The binder covers a helix on its target, a DUF4174 domain-containing protein from Rhodobacterales, along with the serine-rich loop that follows that helix. It is a nanobody (VHH) of 116 residues. Every structure and binding outcome here is predicted by computation, and none has been measured.

Target sequence: MATYLISFRVANDRTYADRYASLVDTIKSEAENSTTWDETTSLIIIKSSKSTQTLATAIYLGSSVASSDTILVVNASNGTYATRGEVKYPSTLANLFDGNTLARSLFG

Starting nanobody: EVQLVESGGGLVQPGRSLTLSCAASGFIFSNNMGGWYRQAPGKQRELVAAIEGDSIDYADSVKGRFTISRDNAKNSIYLQMNSLRPEDTALYYCAAKRDRRGKSYWGQGTQVTVSS

Folding the sequences together gives this model.
């Protein structure tokens, strides 16, 4: 069981509203006890027993988000992260998580 | 238009194996993400396994027992389920995502029941 920070950006196009709603609903469906914290824009905090990579895949495949959208899942309990969709600077992101071997394995 | 057709569900004894199949029409698995979800009575739907290109993810509860695969010639994905347990009893859904537009597709589900 871990606390996850889920940050996202949905690309602004004609299906934005539908994809955004689907993403939020999917994240809420993953939340332990349906409990979420979402008082800031485009960040939702949940608890989940899934691993960081599995949670990111579940949110991506289970929602209508597209490869042009961005999802960042951060495990606040162990410092690992996963991304889905567009990431323009993946090396910069990895360096900011320097010292976390699980983050490097997302590409392996 | 897009259709996902699951097959291979059934009633099996604990410890036995099943293979689920999902054939797609109007959608190409080799270019996109595919996966399996399951939903047991009274529970939320959960990801079981997913495949995109050479990348594969498994839920922790099935890792080591289940194997997802893709046959590009048949435009199908499979779930080989070994060492089945009563807690694997669920309706299993094929899921697919068209990567570029984010459209998600779901099959009708195939029931798997693991019981003595």
């Amino acid at each position: 069981m871990a606390t996850y920070l889920i940050s996202f950006r949905v690309a602004n196009d004609r299906t934005y509203a539908d994809r955004y709603a689907s993403l939020v609903d999917t994240i809420k469906s993953e939340a332990e006890n349906s409990t979420t914290w979402d008082e800031t824009t485009s960040l939702i905090i949940i608890k989940s027993s899934k691993s960081t990579q599995t949670l990111a895949t579940a949110i991506y495949l289970g929602s209508s988000v597209a490869s042009s959208d961005t999802i960042l899942v951060v495990n606040a309990s162990n410092g690992t992260y996963a991304t889905r969709g567009e990431v323009k600077y993946p090396s910069t992101l990895a360096n900011l998580f320097d010292g976390n071997t699980l983050a490097r394995s997302l590409f392996g | 238009e897009v259709q996902l057709v699951e097959s291979g569900g059934g009633l099996v004894q604990p410890g036995r194996s099943l293979t689920l199949s999902c054939a797609a029409s109007g959608f190409i698995f080799s270019n996109n993400m595919g996966g399996w979800y399951r939903q047991a009575p009274g529970k939320q739907r959960e990801l079981v396994a997913a495949i995109e290109g050479d990348s594969i993810d498994y839920a922790d509860s099935v890792k080591g027992r289940f194997t997802i695969s893709r046959d590009n010639a048949k435009n199908s994905i499979y779930l080989q389920m070994n060492s089945l347990r009563p807690e694997d009893t669920a309706l299993y859904y094929c899921a697919a995502k068209r990567d570029r537009r984010g459209k998600s597709y779901w099959g009708q589900g195939t029931q798997v029941t693991v019981s003595s």

Numbering runs sequentially along each chain and follows no antibody scheme. At the start, binder Met33, Tyr37 and Ala95 gather around target Leu61, while binder Leu47, Asp57 and Tyr58 meet earlier turns of the helix. CDR3 reaches the helix end and the loop through Lys97, Asp99 and Ser104.

## Step 1: Lys97→Trp

Lys97→Trp in CDR3 comes out far behind the start in the prediction. The lysine lies against target Tyr60 and Leu61 and hydrogen-bonds to the backbone of Tyr60, Ser63 and Val65. With tryptophan, the model finds no reliable binding arrangement, probably because a rigid ring cannot replace an ammonium group that serves several carbonyls at once.

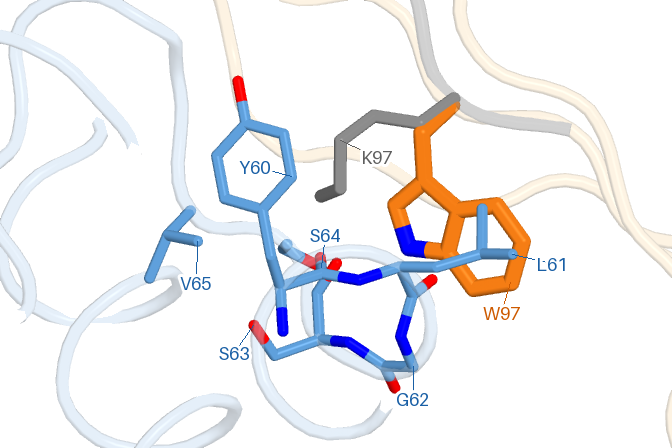
Lys97→Trp overlaid on the earlier pose, with the old side chain gray, the new one orange and target Tyr60 through Val65 blue. Each close-up shows one of several predicted models, with close polar atoms joined by dashes; some don't hold up in repeat predictions, and the text doesn't count them.

## Step 2: Arg101→Thr

Arg101→Thr in CDR3 is predicted to stabilize the complex greatly, and this variant becomes the running best. Both residues only graze target Arg19, Ser64 and Ala66, so the contacts don't explain the gain. Removing a positive charge near Arg19 is one possible reason.

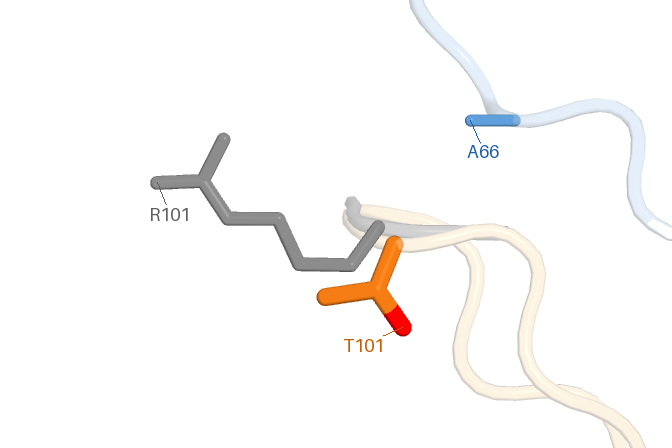
Arg101→Thr beside target Ala66.

## Step 3: Lys97→Phe

With Lys97→Phe, the nanobody is far less likely to bind, by the model, and cannot be placed with confidence. Phenylalanine could in principle cover target Tyr60 and Leu61, but its side chain has no donor for the hydrogen bonds lysine makes.

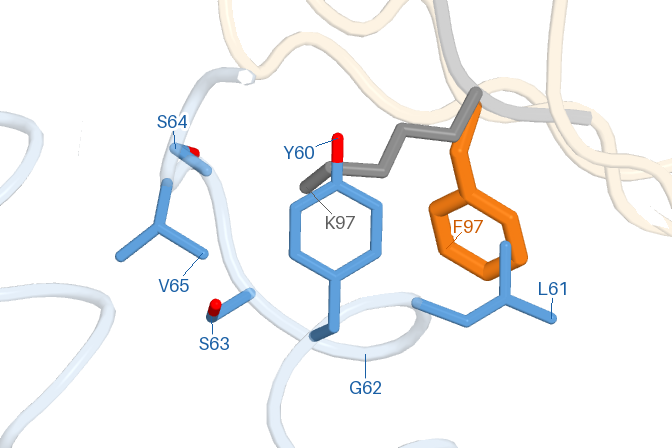
Lys97→Phe overlaid on the earlier pose, with target Tyr60 through Val65.

## Step 4: Ser55→His

Ser55→His in CDR2 comes out about level in the prediction and is not kept. Serine brushes target Phe107, and histidine brushes both Leu106 and Phe107. The larger side chain apparently buries too little surface to matter.

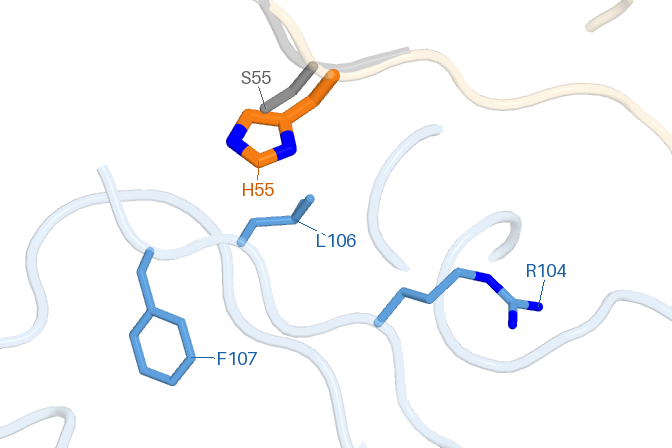
Ser55→His near target Arg104, Leu106 and Phe107.

## Step 5: Ser55→Glu and Ile56→Thr

Pairing Ser55→Glu with Ile56→Thr in CDR2 leaves predicted binding about the same, so neither is kept. Glu55 loses serine's faint contact with target Phe107, while Thr56 grazes target Gln53 where isoleucine had no consistent partner. Nearby, binder Asp57 gains a hydrogen bond to target Thr54 and loses its salt bridge to target Arg84. These changes may offset each other.

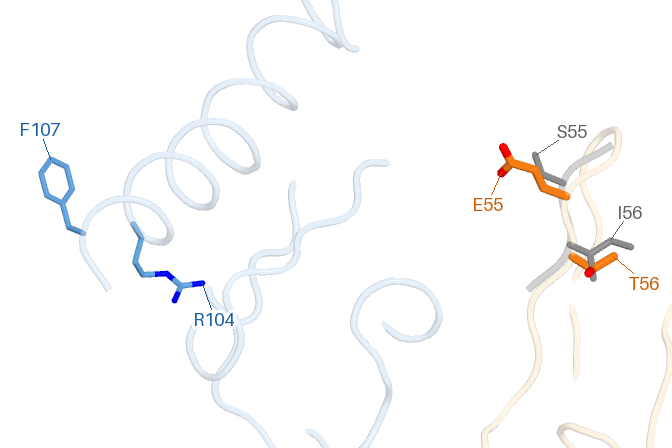
Ser55→Glu and Ile56→Thr with target Arg104 and Phe107.

## Step 6: Ser55→Glu

Alone, Ser55→Glu roughly ties with the running best in the prediction, and serine stays. The light contact shifts from target Phe107 to Leu106, and binder Glu52 picks up a salt bridge with target Arg84. An extra ion pair can be worth little, since both charges must shed water to form it.

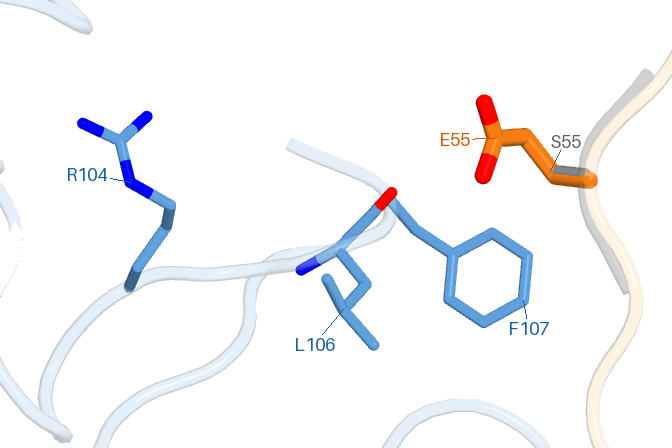
Ser55→Glu near target Arg104, Leu106 and Phe107.

## Step 7: Lys97→Leu

Lys97→Leu is predicted to destabilize the complex severely. Leucine is hydrophobic like the lysine stem that rests on target Tyr60 and Leu61, but it lacks the amine that bonds to the target backbone. No dependable pose emerges, suggesting that a greasy side chain is insufficient even without a bulky ring.

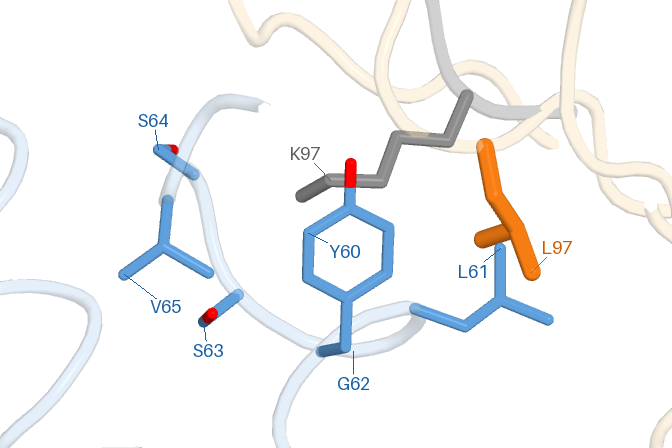
Lys97→Leu overlaid on the earlier pose, with target Tyr60 through Val65.

## Step 8: Ile56→Leu and Gly102→Gln

Together, Ile56→Leu in CDR2 and Gly102→Gln in CDR3 fall far behind in the prediction. Beforehand, Ile56 has no lasting contact, and Gly102 skims the target loop from Ser63 to Ala66. Afterwards, the model cannot settle on a complex. Glutamine might crowd that loop or disfavor a turn that needs glycine, though this step cannot separate the two mutations.

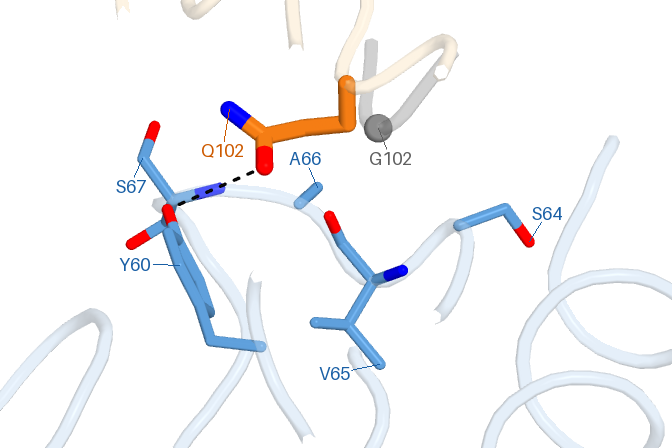
Gly102→Gln with target Tyr60 and Ser64 through Ser67.

## Step 9: Ser30→Arg and Asp99→Leu

Ser30→Arg in CDR1 plus Asp99→Leu in CDR3 comes out ahead in the prediction, and both join Thr101 in the running best. Position 30 makes no consistent target contact with either residue. Leu99 gives up aspartate's hydrogen bond to target Tyr60 but still rests against that residue and keeps its backbone bonds to target Ser67. An uncharged neighbor may suit the tyrosine ring better, but neither mutation is tested alone.

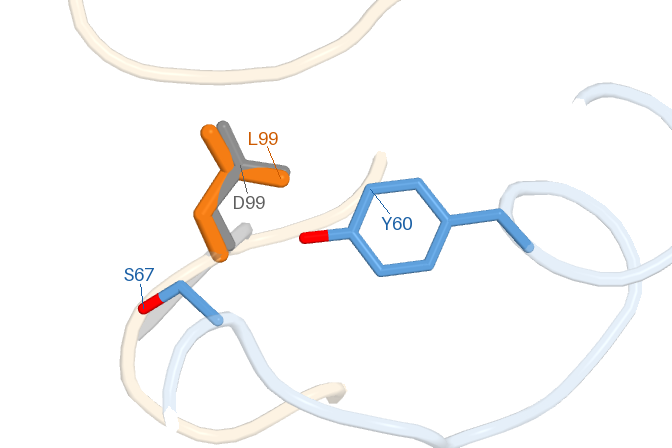
Asp99→Leu with target Tyr60 and Ser67.

## Step 10: Ile56→Val

By the model, Ile56→Val leaves the nanobody about as likely to bind, so it is not adopted. Isoleucine only brushes target Ser105, whereas valine sits against Ser105 and Phe107 and forms a backbone-to-backbone hydrogen bond with Ser105. The contacts don't explain why this closer fit brings no gain.

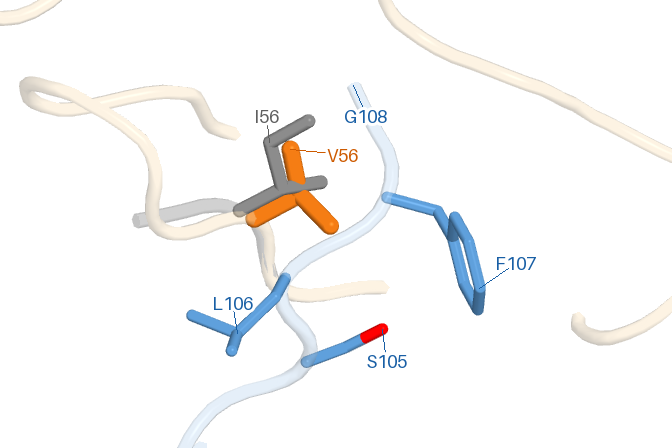
Ile56→Val beside target Ser105 through Gly108.

## Step 11: Lys97→Leu

Tried on the design that now carries Arg30 and Leu99, Lys97→Leu again lands far behind in the prediction. Lysine's bonds to the backbone of target Tyr60, Ser63 and Val65 persist in the running best, while the variant has no credible docked pose. The intervening mutations do not appear to loosen this dependence.

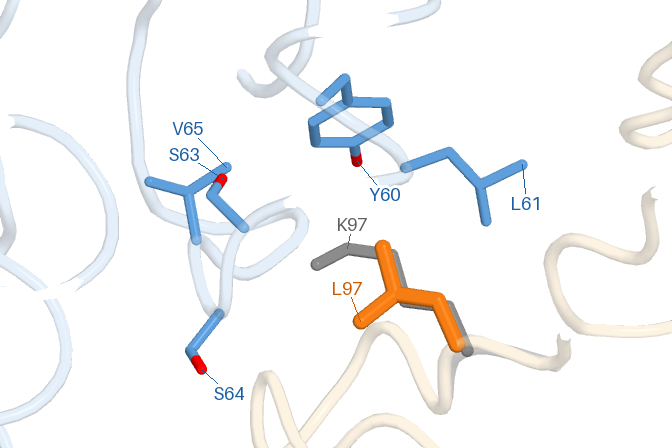
Lys97→Leu overlaid on the earlier pose, with target Tyr60, Leu61 and Ser63 through Val65.

## Step 12: Leu99→His

Leu99→His in CDR3 has little effect on predicted stability, and leucine stays. Histidine lies against target Phe107 in place of Tyr60 and Ser67, and the wider interface shifts. Binder Tyr37 gains contacts with target Ala58 and Gly62, as does binder Gln44 with target Ser29. Meanwhile, binder Leu47, Asp57 and Tyr58 lose their respective links to target Thr57, Arg84 and Thr54. This looks like a different arrangement of similar quality.

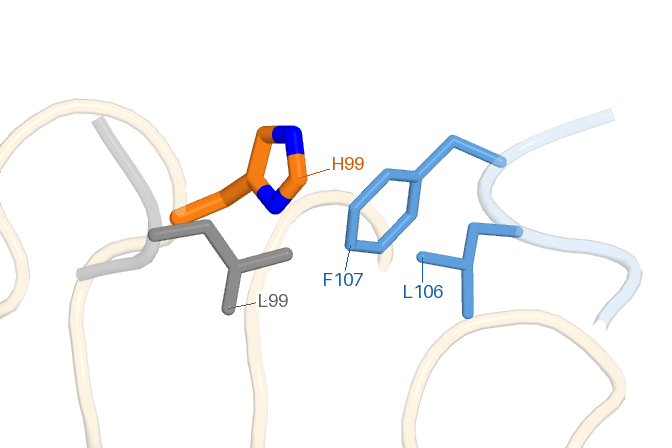
Leu99→His with target Leu106 and Phe107, the old binder overlaid on the new pose.

## Step 13: Lys97→Tyr

Lys97→Tyr makes binding far less likely, by the model, and yields no trustworthy complex. Tyrosine can donate a hydrogen bond, but a neutral hydroxyl on a stiff ring presumably cannot reproduce lysine's hold on the backbone of target Tyr60, Ser63 and Val65.

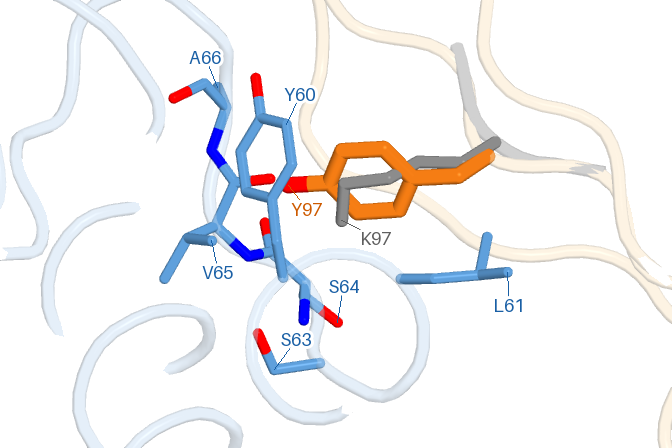
Lys97→Tyr overlaid on the earlier pose, with target Tyr60, Leu61 and Ser63 through Ala66.

## Step 14: Asp54→Glu

The prediction is essentially unchanged by Asp54→Glu in CDR2, which is not kept. The longer acid adds target Phe107 to its glancing contacts with Ser105 and Leu106, and binder Ile56 settles against Phe107. The charge is conserved, and extra reach seems to matter little at this edge.

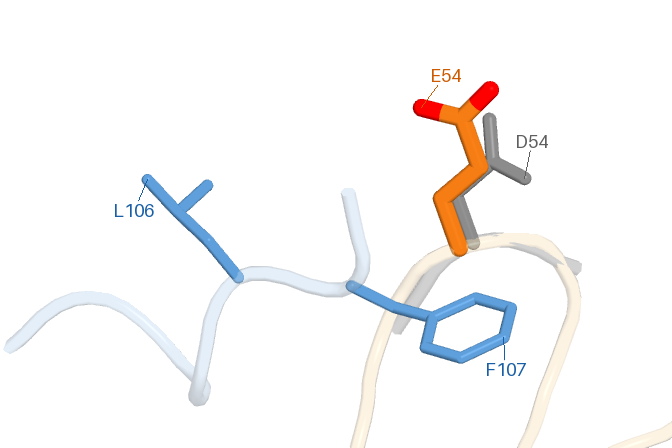
Asp54→Glu near target Leu106 and Phe107.

## Step 15: Ile56→Leu

Ile56→Leu by itself comes out about even in the prediction, so isoleucine stays. Only a faint contact with target Ser105 is lost. This points to Gly102→Gln as the likely cause of the drop in step 8, although the background has changed since then.

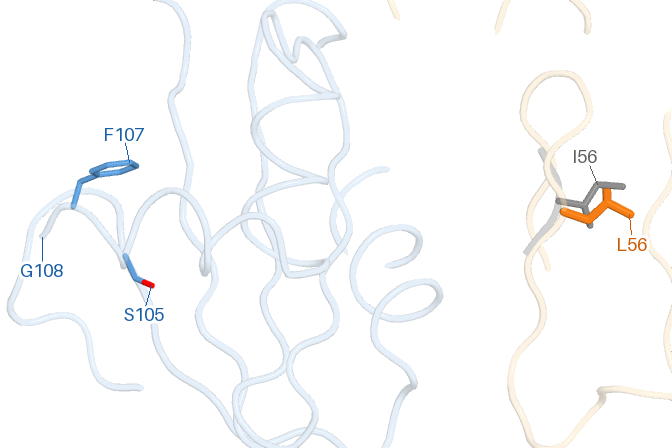
Ile56→Leu near target Ser105, Phe107 and Gly108.

## Step 16: Ser104→Val

Ser104→Val in the binder's CDR3 is predicted to stabilize the complex and is carried forward. Serine hydrogen-bonds to the backbone of target Ser63 in the starting design, but by now it only grazes Leu61 and Ser63, as does valine. The contacts leave the gain unexplained. Valine's branched side chain may steady the base of CDR3.

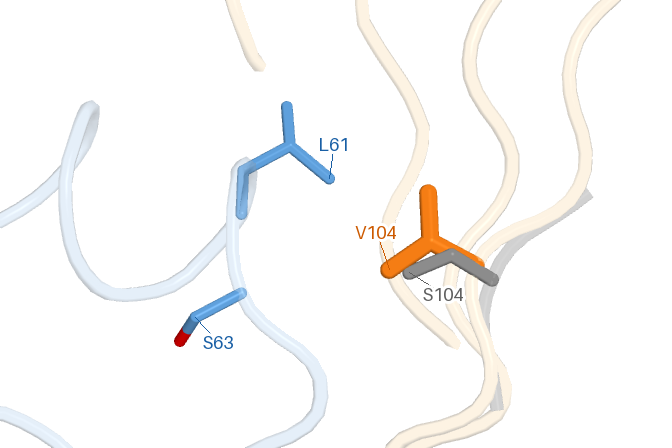
Ser104→Val beside target Leu61 and Ser63.

## What the predictions favor

The overall best design carries Ser30→Arg, Asp99→Leu, Arg101→Thr and Ser104→Val. It comes out far ahead of the start in the prediction, with a confidently modelled interface.

Final nanobody: EVQLVESGGGLVQPGRSLTLSCAASGFIFRNNMGGWYRQAPGKQRELVAAIEGDSIDYADSVKGRFTISRDNAKNSIYLQMNSLRPEDTALYYCAAKRLRTGKVYWGQGTQVTVSS

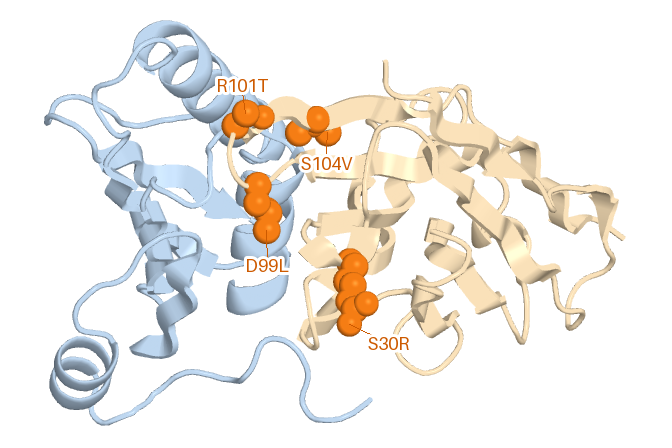
The final complex, with the target pale blue, the binder pale orange and side chains that differ from the start as orange spheres.

Above all, the predictions favor lysine at binder position 97, with its stem on target Tyr60 and Leu61 and its amine among the backbone carbonyls at the helix end. Around it, binder Met33, Tyr37 and Leu47 give the helix hydrophobic cover, Asp57 engages target Thr57 and Arg84, and the backbone of binder Tyr58 bonds to target Thr54. These supporting positions are never mutated, so their value is inferred from contacts alone.

Elsewhere in CDR3, the model prefers threonine to arginine at 101 and valine to serine at 104. Leucine and histidine do about equally well at 99, and leucine's advantage over aspartate is seen only alongside Arg30. CDR2 meets target Arg104 and Ser105 in the final model, yet no substitution tried at binder positions 54 to 56 brings a predicted gain. The changes to avoid, by the model, are aromatic or purely hydrophobic residues at 97 and, probably, a large side chain in place of Gly102.